Target, a DNA-binding CsgD family transcriptional regulator from Streptomyces: MTRAGIFVENQLALLGIRYLLDAEADIQVAFAASTPFAVAPGSVDCLVLDRGLLGELPPAVPAARTVLLTRGPEPGSERTGATLPLDDAPLLLVDAIRRVAAPGPAPVRQGVATLSPREREVLGHLVEGCTHDQAARRIGISQHTVDTYVKRIRSKLGAHNKAQLVRAALTIP

Starting design, a 75-residue minibinder: SNMTEEEKEFAIEQAFDFRDFYEARLLREGRATPSIISQMDKLLQDFLEFVKNDPENSMKFLRNFLKRLRKVASQ

The two are predicted to dock like this:
């Protein structure tokens, strides 16, 4: 059972989000409000937050456990668990909540701990000296998919070239 | 346009985030079979090709991708 809190200023959007989440048996809406209030630590697994309310709350819920709702597409923040446009909430919100609230340790801001199982697999092949094409063949996916994973890994590790990527990978416990 | 490129980049980020999330969940649940993983990989590869060829429809392709991904992950 995933407990979600919702702060969304627009009343119709709030009702729509409530409707979407109430249809899911694994999600409990702990609260839904258009005016922010202090959230008790540990009372929710995930916070759904309107970007317009971002500066009005003390951080009782880690940013990594927060789904930020925006007016249009924005790049995700390394601090926020997920960012998605409100207009895309019918498509994305339920699964974003599940991803952000997933069991496990608090998100780590660096290193292999932030990489997905597939990202770790791709990185492992690169550290062994594989080209992207060789890694793709060994995993059984396209080179285009590997190229995208490499961009994601570089972003997560702050590495701009292969030498930095390998060095970052070797310094992770 | 700038909005089209932003929508493309967002859709790609979402597709990889969700594909990798569902794999991680399947692994934790002991349900990550080679067949299921291969199907998820094919869906992601097809999504990338669709977006490459028609970036203005990236969110439509994302919608179709997520619908199919959820079905595969529920097998």

The site has two main parts. One is a hydrophobic patch of target residues L84, P85, L91 and L92, bordered by the charged D95, R98 and R99. The other is more polar and spans target S116 to E119 and I141 to R152. Helix 1 of the binder lies across both, while helix 2 reaches the polar part and helix 3 meets target L91 and D95. All structures and effects on binding described here come from computation, and none has been measured.

Trial 1 makes the substitution R19Y in helix 1, where the binder's arginine sits close to another positive charge, target R118. The variant ranks far worse than the starting design. Y19 only grazes target Y149, and among several changes elsewhere, binder D20 loses its hydrogen bond to that tyrosine and pairs with target R152. Any relief from repulsion seems outweighed by the disturbance to neighboring contacts.

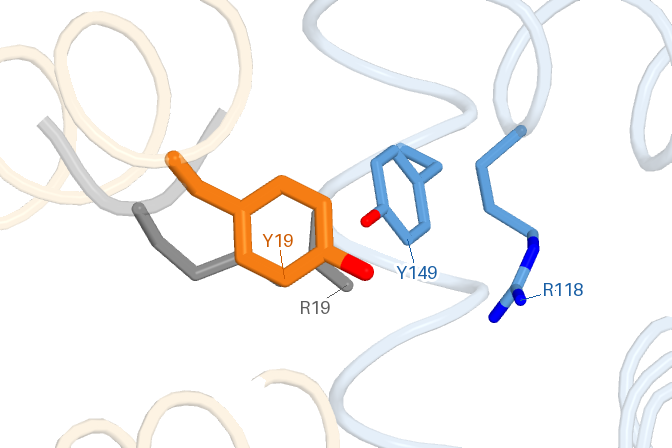
R19Y beside target R118 and Y149, with the old side chain in gray, the new one in orange and target residues in blue. Here and below, any dashes link polar atoms that lie close in one sampled model; the text follows the consensus of the predictions, so the two can differ.

Trial 2 is E13D/L48F. Binder E13, in helix 1, lightly brushes target G76 and R152, while L48, in helix 2, rests against target H144 and T145. This pair ranks worse. D13 stays peripheral, and F48 lies against target T145, T148 and Y149. Binder D20 gains salt bridges to target R152 and K156 but loses its hydrogen bond to S116. The larger ring may rearrange this polar region, though neither substitution is tested alone.

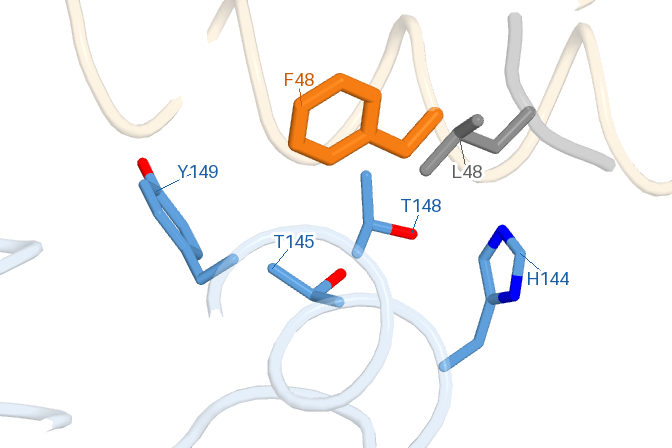
L48F with target H144, T145, T148 and Y149.

In trial 3, E23K reverses the charge of a helix 1 residue that forms a salt bridge with target R118. The result ranks far worse, and the binder can no longer be placed reliably on the target. A likely reason is that lysine turns an attraction to R118 into a repulsion.

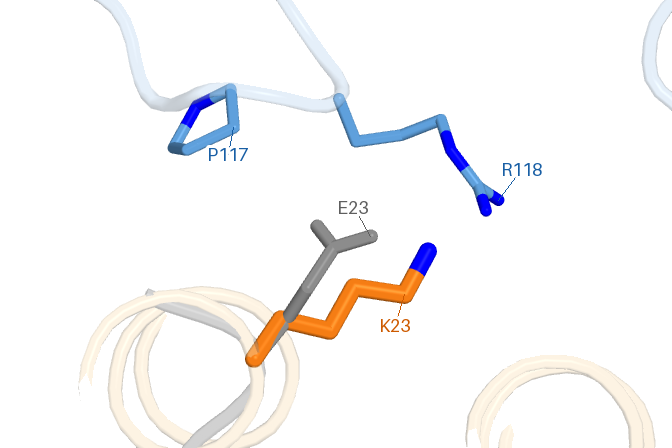
E23K overlaid on the earlier design's pose, near target P117 and R118.

Trial 4, F18Y, adds a hydroxyl to a helix 1 ring that sits against target D95 and A96. It ranks worse. The binder shifts, Y18 finds no stable contact, and binder Q14 and F21 come away from target L92 and from R98 and R99, respectively. There may be too little room here for a longer side chain with a polar tip.

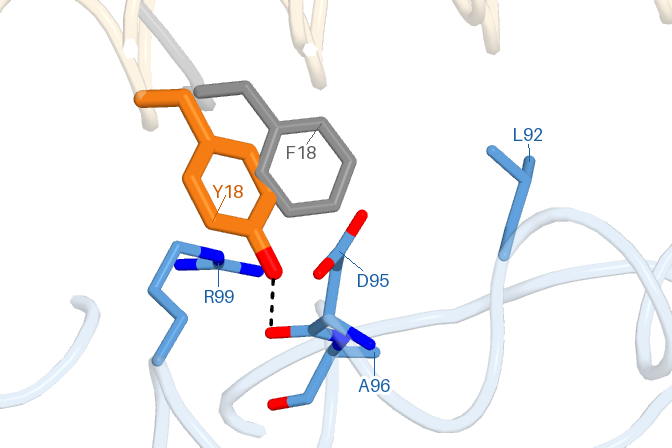
F18Y with target L92, D95, A96 and R99.

Trial 5 changes two helix 1 aromatics with F16G/F21P. Binder F16 lies among target T145, T148, Y149 and R152, and F21 leans on target R98 and R99. The design ranks far worse, with no dependable model of the complex. Both rings are gone, and glycine and proline each tend to destabilize a helix, so lost packing and a weakened fold are both plausible causes.

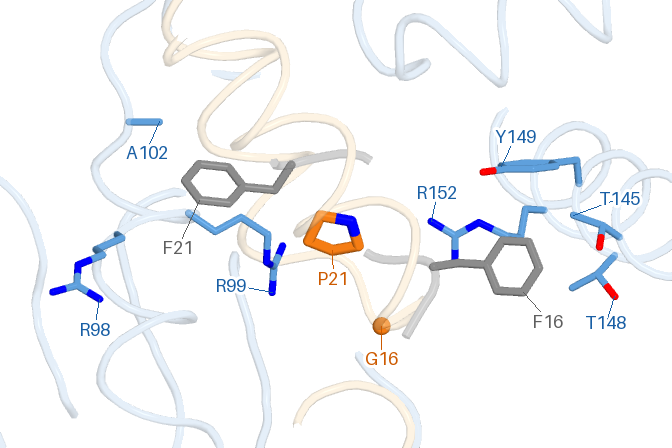
F16G/F21P overlaid on the earlier design's pose, with target R98, R99, T145, T148, Y149 and R152.

Trial 6 tries F16L/R28K, replacing the ring that contacts target T145, T148, Y149 and R152 along with a helix 1 arginine that skims target A102 and P103. It ranks worse. L16 keeps the ring's partners except T145, and K28 stays at the margin. In helix 2, Q45 loses its hydrogen bond to the backbone of target S142. Leucine probably fills the space less completely, although R28K may contribute.

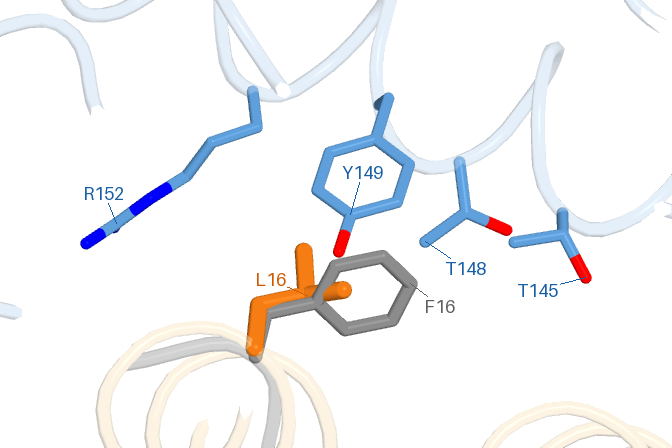
F16L among target T145, T148, Y149 and R152.

Trial 7 returns to the binder arginine near target R118 with R19F. This ranks far worse, and no trustworthy placement emerges. Since tyrosine and phenylalanine fare alike, the hydroxyl is unlikely to be the problem. The position may prefer a flexible polar side chain, but the contacts do not show what arginine provides.

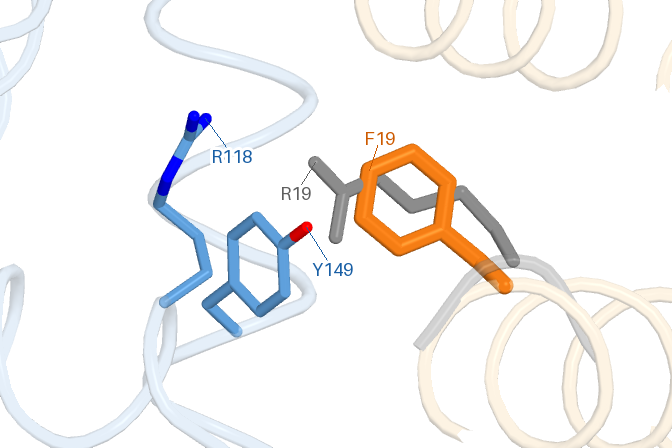
R19F near target R118 and Y149.

In trial 8, F16Y puts a hydroxyl on the binder ring surrounded by target T145, T148, Y149 and R152. The variant ranks far worse and leaves the binding arrangement uncertain. Taken with the leucine and glycine variants, this suggests a close fit around phenylalanine, in which an added hydroxyl would clash or be buried without a partner.

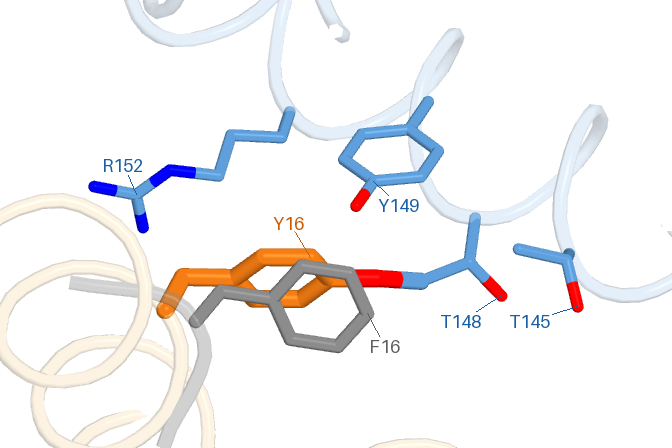
F16Y among target T145, T148, Y149 and R152.

Trial 9 moves to helix 3 with R63V/R70Y. Binder R63 lies against target L91, while R70 donates a hydrogen bond to the L91 backbone and forms a salt bridge with target D95. The pair ranks far worse. The binder adopts a different pose, with Y70 on target P58 and V63 making no lasting contact. Losing the arginines' interactions plausibly frees helix 3, but their roles cannot be separated.

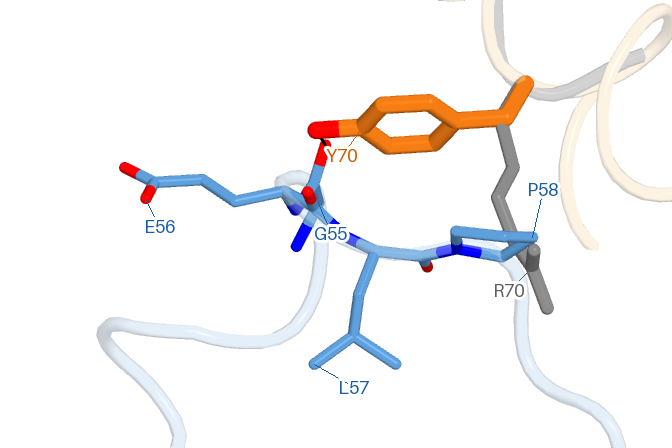
R70Y with the old binder overlaid on the new pose, beside target G55, E56, L57 and P58.

Trial 10 is D17Q. This helix 1 aspartate spans the two parts of the site, touching target R99 and forming a salt bridge with target R152. The substitution ranks far worse, and the complex cannot be modelled with confidence. A negative charge between these arginines appears important, and neutral glutamine cannot supply it.

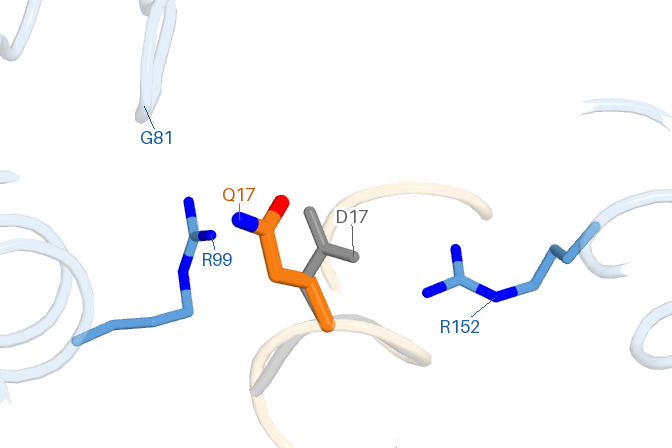
D17Q overlaid on the earlier design's pose, with target G81, R99 and R152.

Trial 11, still made on the starting design, is F18L, at the ring that contacts target D95 and A96. It ranks better and becomes the best design so far, so L18 is carried forward. The leucine keeps contact with D95, and binder Y22, already hydrogen bonded to that aspartate, now also settles against it. A smaller nonpolar side chain may let the helix seat more comfortably, which fits the result for the larger tyrosine.

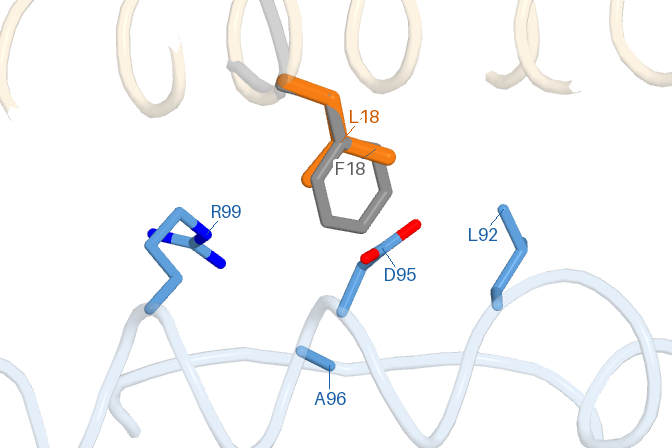
F18L with target L92, D95, A96 and R99.

Trial 12 introduces F10N in helix 1, where the ring covers target L84, P85 and L92. Against the best design so far, it ranks worse. N10 gives up those contacts and only brushes target D88. A small polar amide is probably a poor cover for this hydrophobic patch.

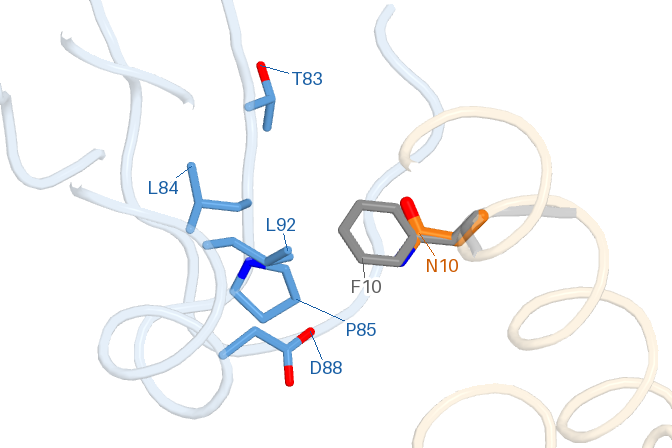
F10N with target L84, P85, D88 and L92.

In trial 13, F21I replaces the binder ring lying along target R98 and R99. The design ranks far worse. The binder slides, bringing I21 and Y22 onto target L92 and L18 onto target P85, while F10 leaves its patch for target P73. A flat ring can stack against arginine side chains, and branched isoleucine seems unable to hold the helix in the same register.

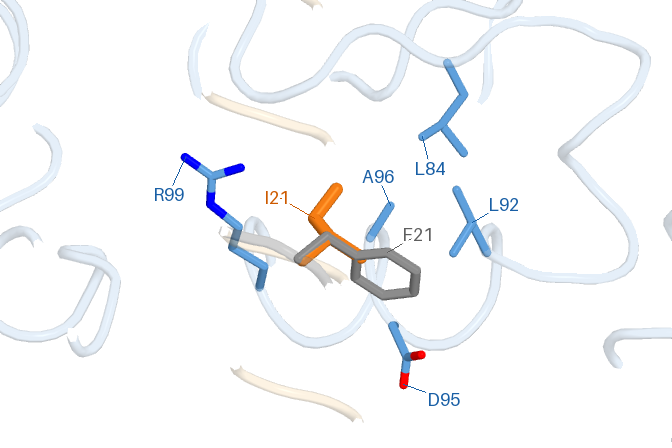
F21I with the old binder overlaid on the new pose, near target L84, L92, D95, A96 and R99.

Trial 14 combines L18Q/F21Y, at the leucine touching target D95 and the ring against target R98 and R99. It ranks far worse. Yet both new residues keep those partners, and binder E13 even gains a salt bridge with target R152, so the contacts do not explain the result. One possibility is the cost of partly burying a polar amide at position 18.

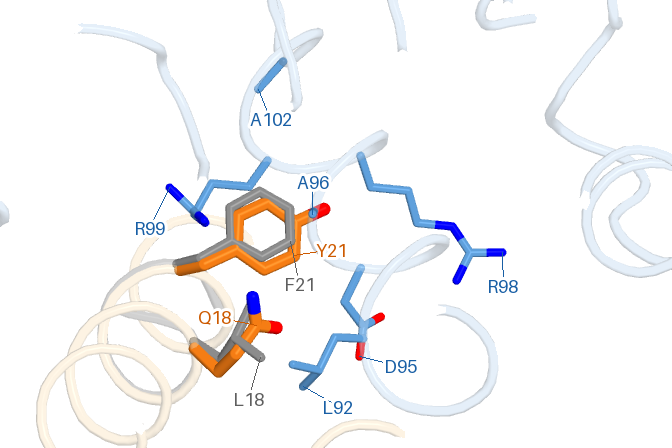
L18Q/F21Y with target L92, D95, A96, R98 and R99.

Trial 15 is D20F/Y22D, both in helix 1. Binder D20 hydrogen bonds to target S116 and Y149 while sitting near the like-charged E119, and binder Y22 hydrogen bonds to and rests on target D95. The variant ranks far worse, with no reliable bound arrangement. Phenylalanine cannot make the aspartate's hydrogen bonds, and D22 would bring a negative charge toward target D95. Either could be responsible.

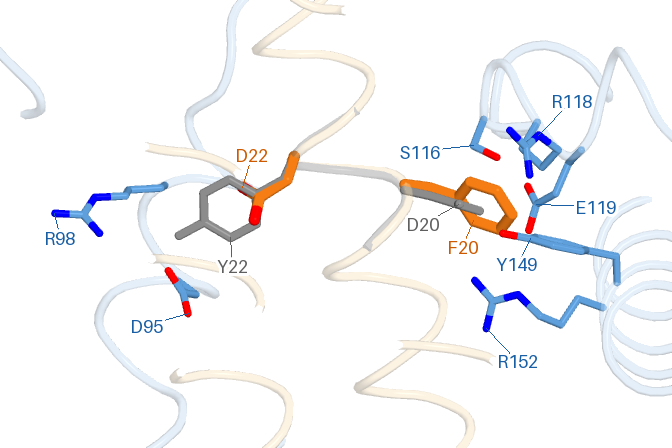
D20F/Y22D overlaid on the earlier design's pose, with target D95, S116, E119 and Y149.

Trial 16 combines E6V/F21Y. Binder E6, early in helix 1, only just reaches target P73, and F21 lies against target R98 and R99. The pair ranks better, and both substitutions join F18L in the best design so far. V6 now sits against P73, a reasonable nonpolar match, while Y21 keeps the arginine contacts. The added packing may explain the gain, though neither substitution is isolated. Since Y21 is acceptable here, L18Q looks the likelier cause of the result in trial 14.

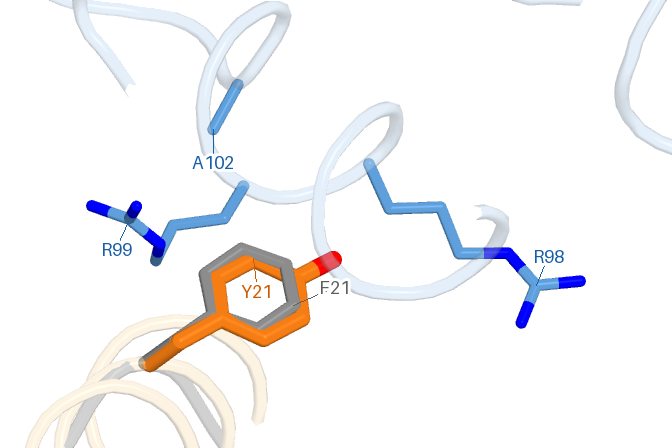
F21Y beside target R98, R99 and A102.

Trial 17 makes Y22K/R70Y. Both binder residues engage target D95, Y22 through a hydrogen bond and packing and R70 through a salt bridge, and R70 also bonds to the backbone of target L91. This ranks far worse. Neither new side chain holds a contact, and as the binder shifts, its Q14 leaves target L92 and its D17 leaves target R99. The interactions around D95 probably help fix the whole binder in place.

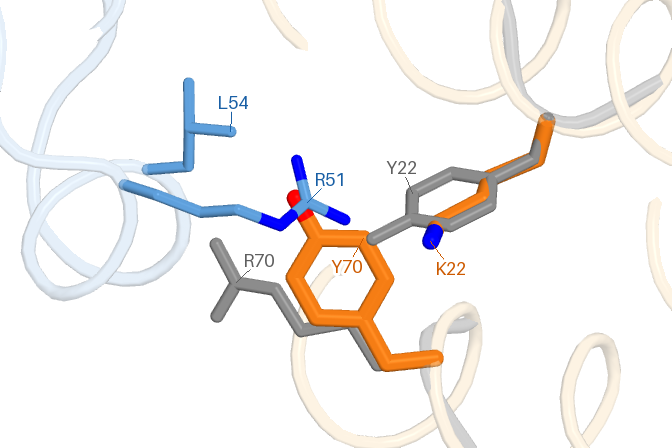
Y22K/R70Y with the old binder overlaid on the new pose, near target R51 and L54.

The best design overall is that of trial 16, which carries E6V/F18L/F21Y. It ranks far better than the starting design, and its interface is predicted with confidence.

Final design: SNMTEVEKEFAIEQAFDLRDYYEARLLREGRATPSIISQMDKLLQDFLEFVKNDPENSMKFLRNFLKRLRKVASQ

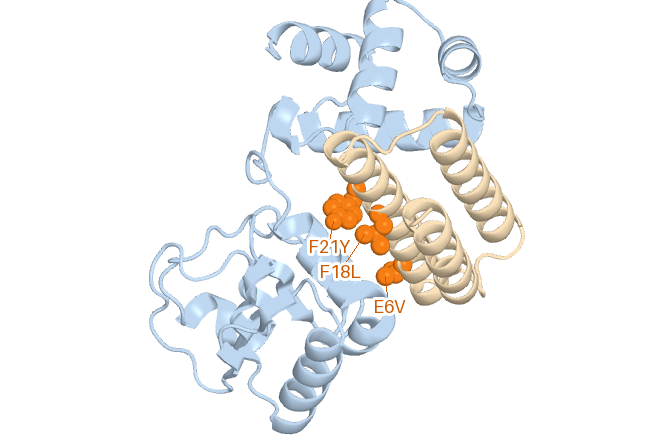
The whole final complex, with the target in pale blue, the binder in pale orange and the side chains of E6V/F18L/F21Y as orange spheres.

For this target, the predictions favor a binder whose helix 1 carries most of the interface. They favor phenylalanine at binder position 10, over target L84, P85 and L92, and at 16, among target T145, T148, Y149 and R152. Position 21 wants an aromatic ring, phenylalanine or tyrosine, against target R98 and R99. Position 18, beside target D95, does best with leucine among the residues tried, and valine at 6 may add useful packing on target P73.

Around this packing, the favored designs answer the target's charges. Binder D17 sits between target R99 and R152, binder E23 and the unvaried D41 pair with target R118, and binder D20 hydrogen bonds to target S116 and Y149. Binder Y22 and R70 hold target D95. The support for keeping D17 and E23 comes from single substitutions, whereas D20, Y22 and R70 are changed only in pairs.

The predictions argue against neutralizing binder position 17 or reversing the charge at 23, against polar replacements at 10, 16 or 18, and probably against glycine or proline within helix 1. They also disfavor aromatic rings at 19, where arginine ranks far better despite its closeness to target R118.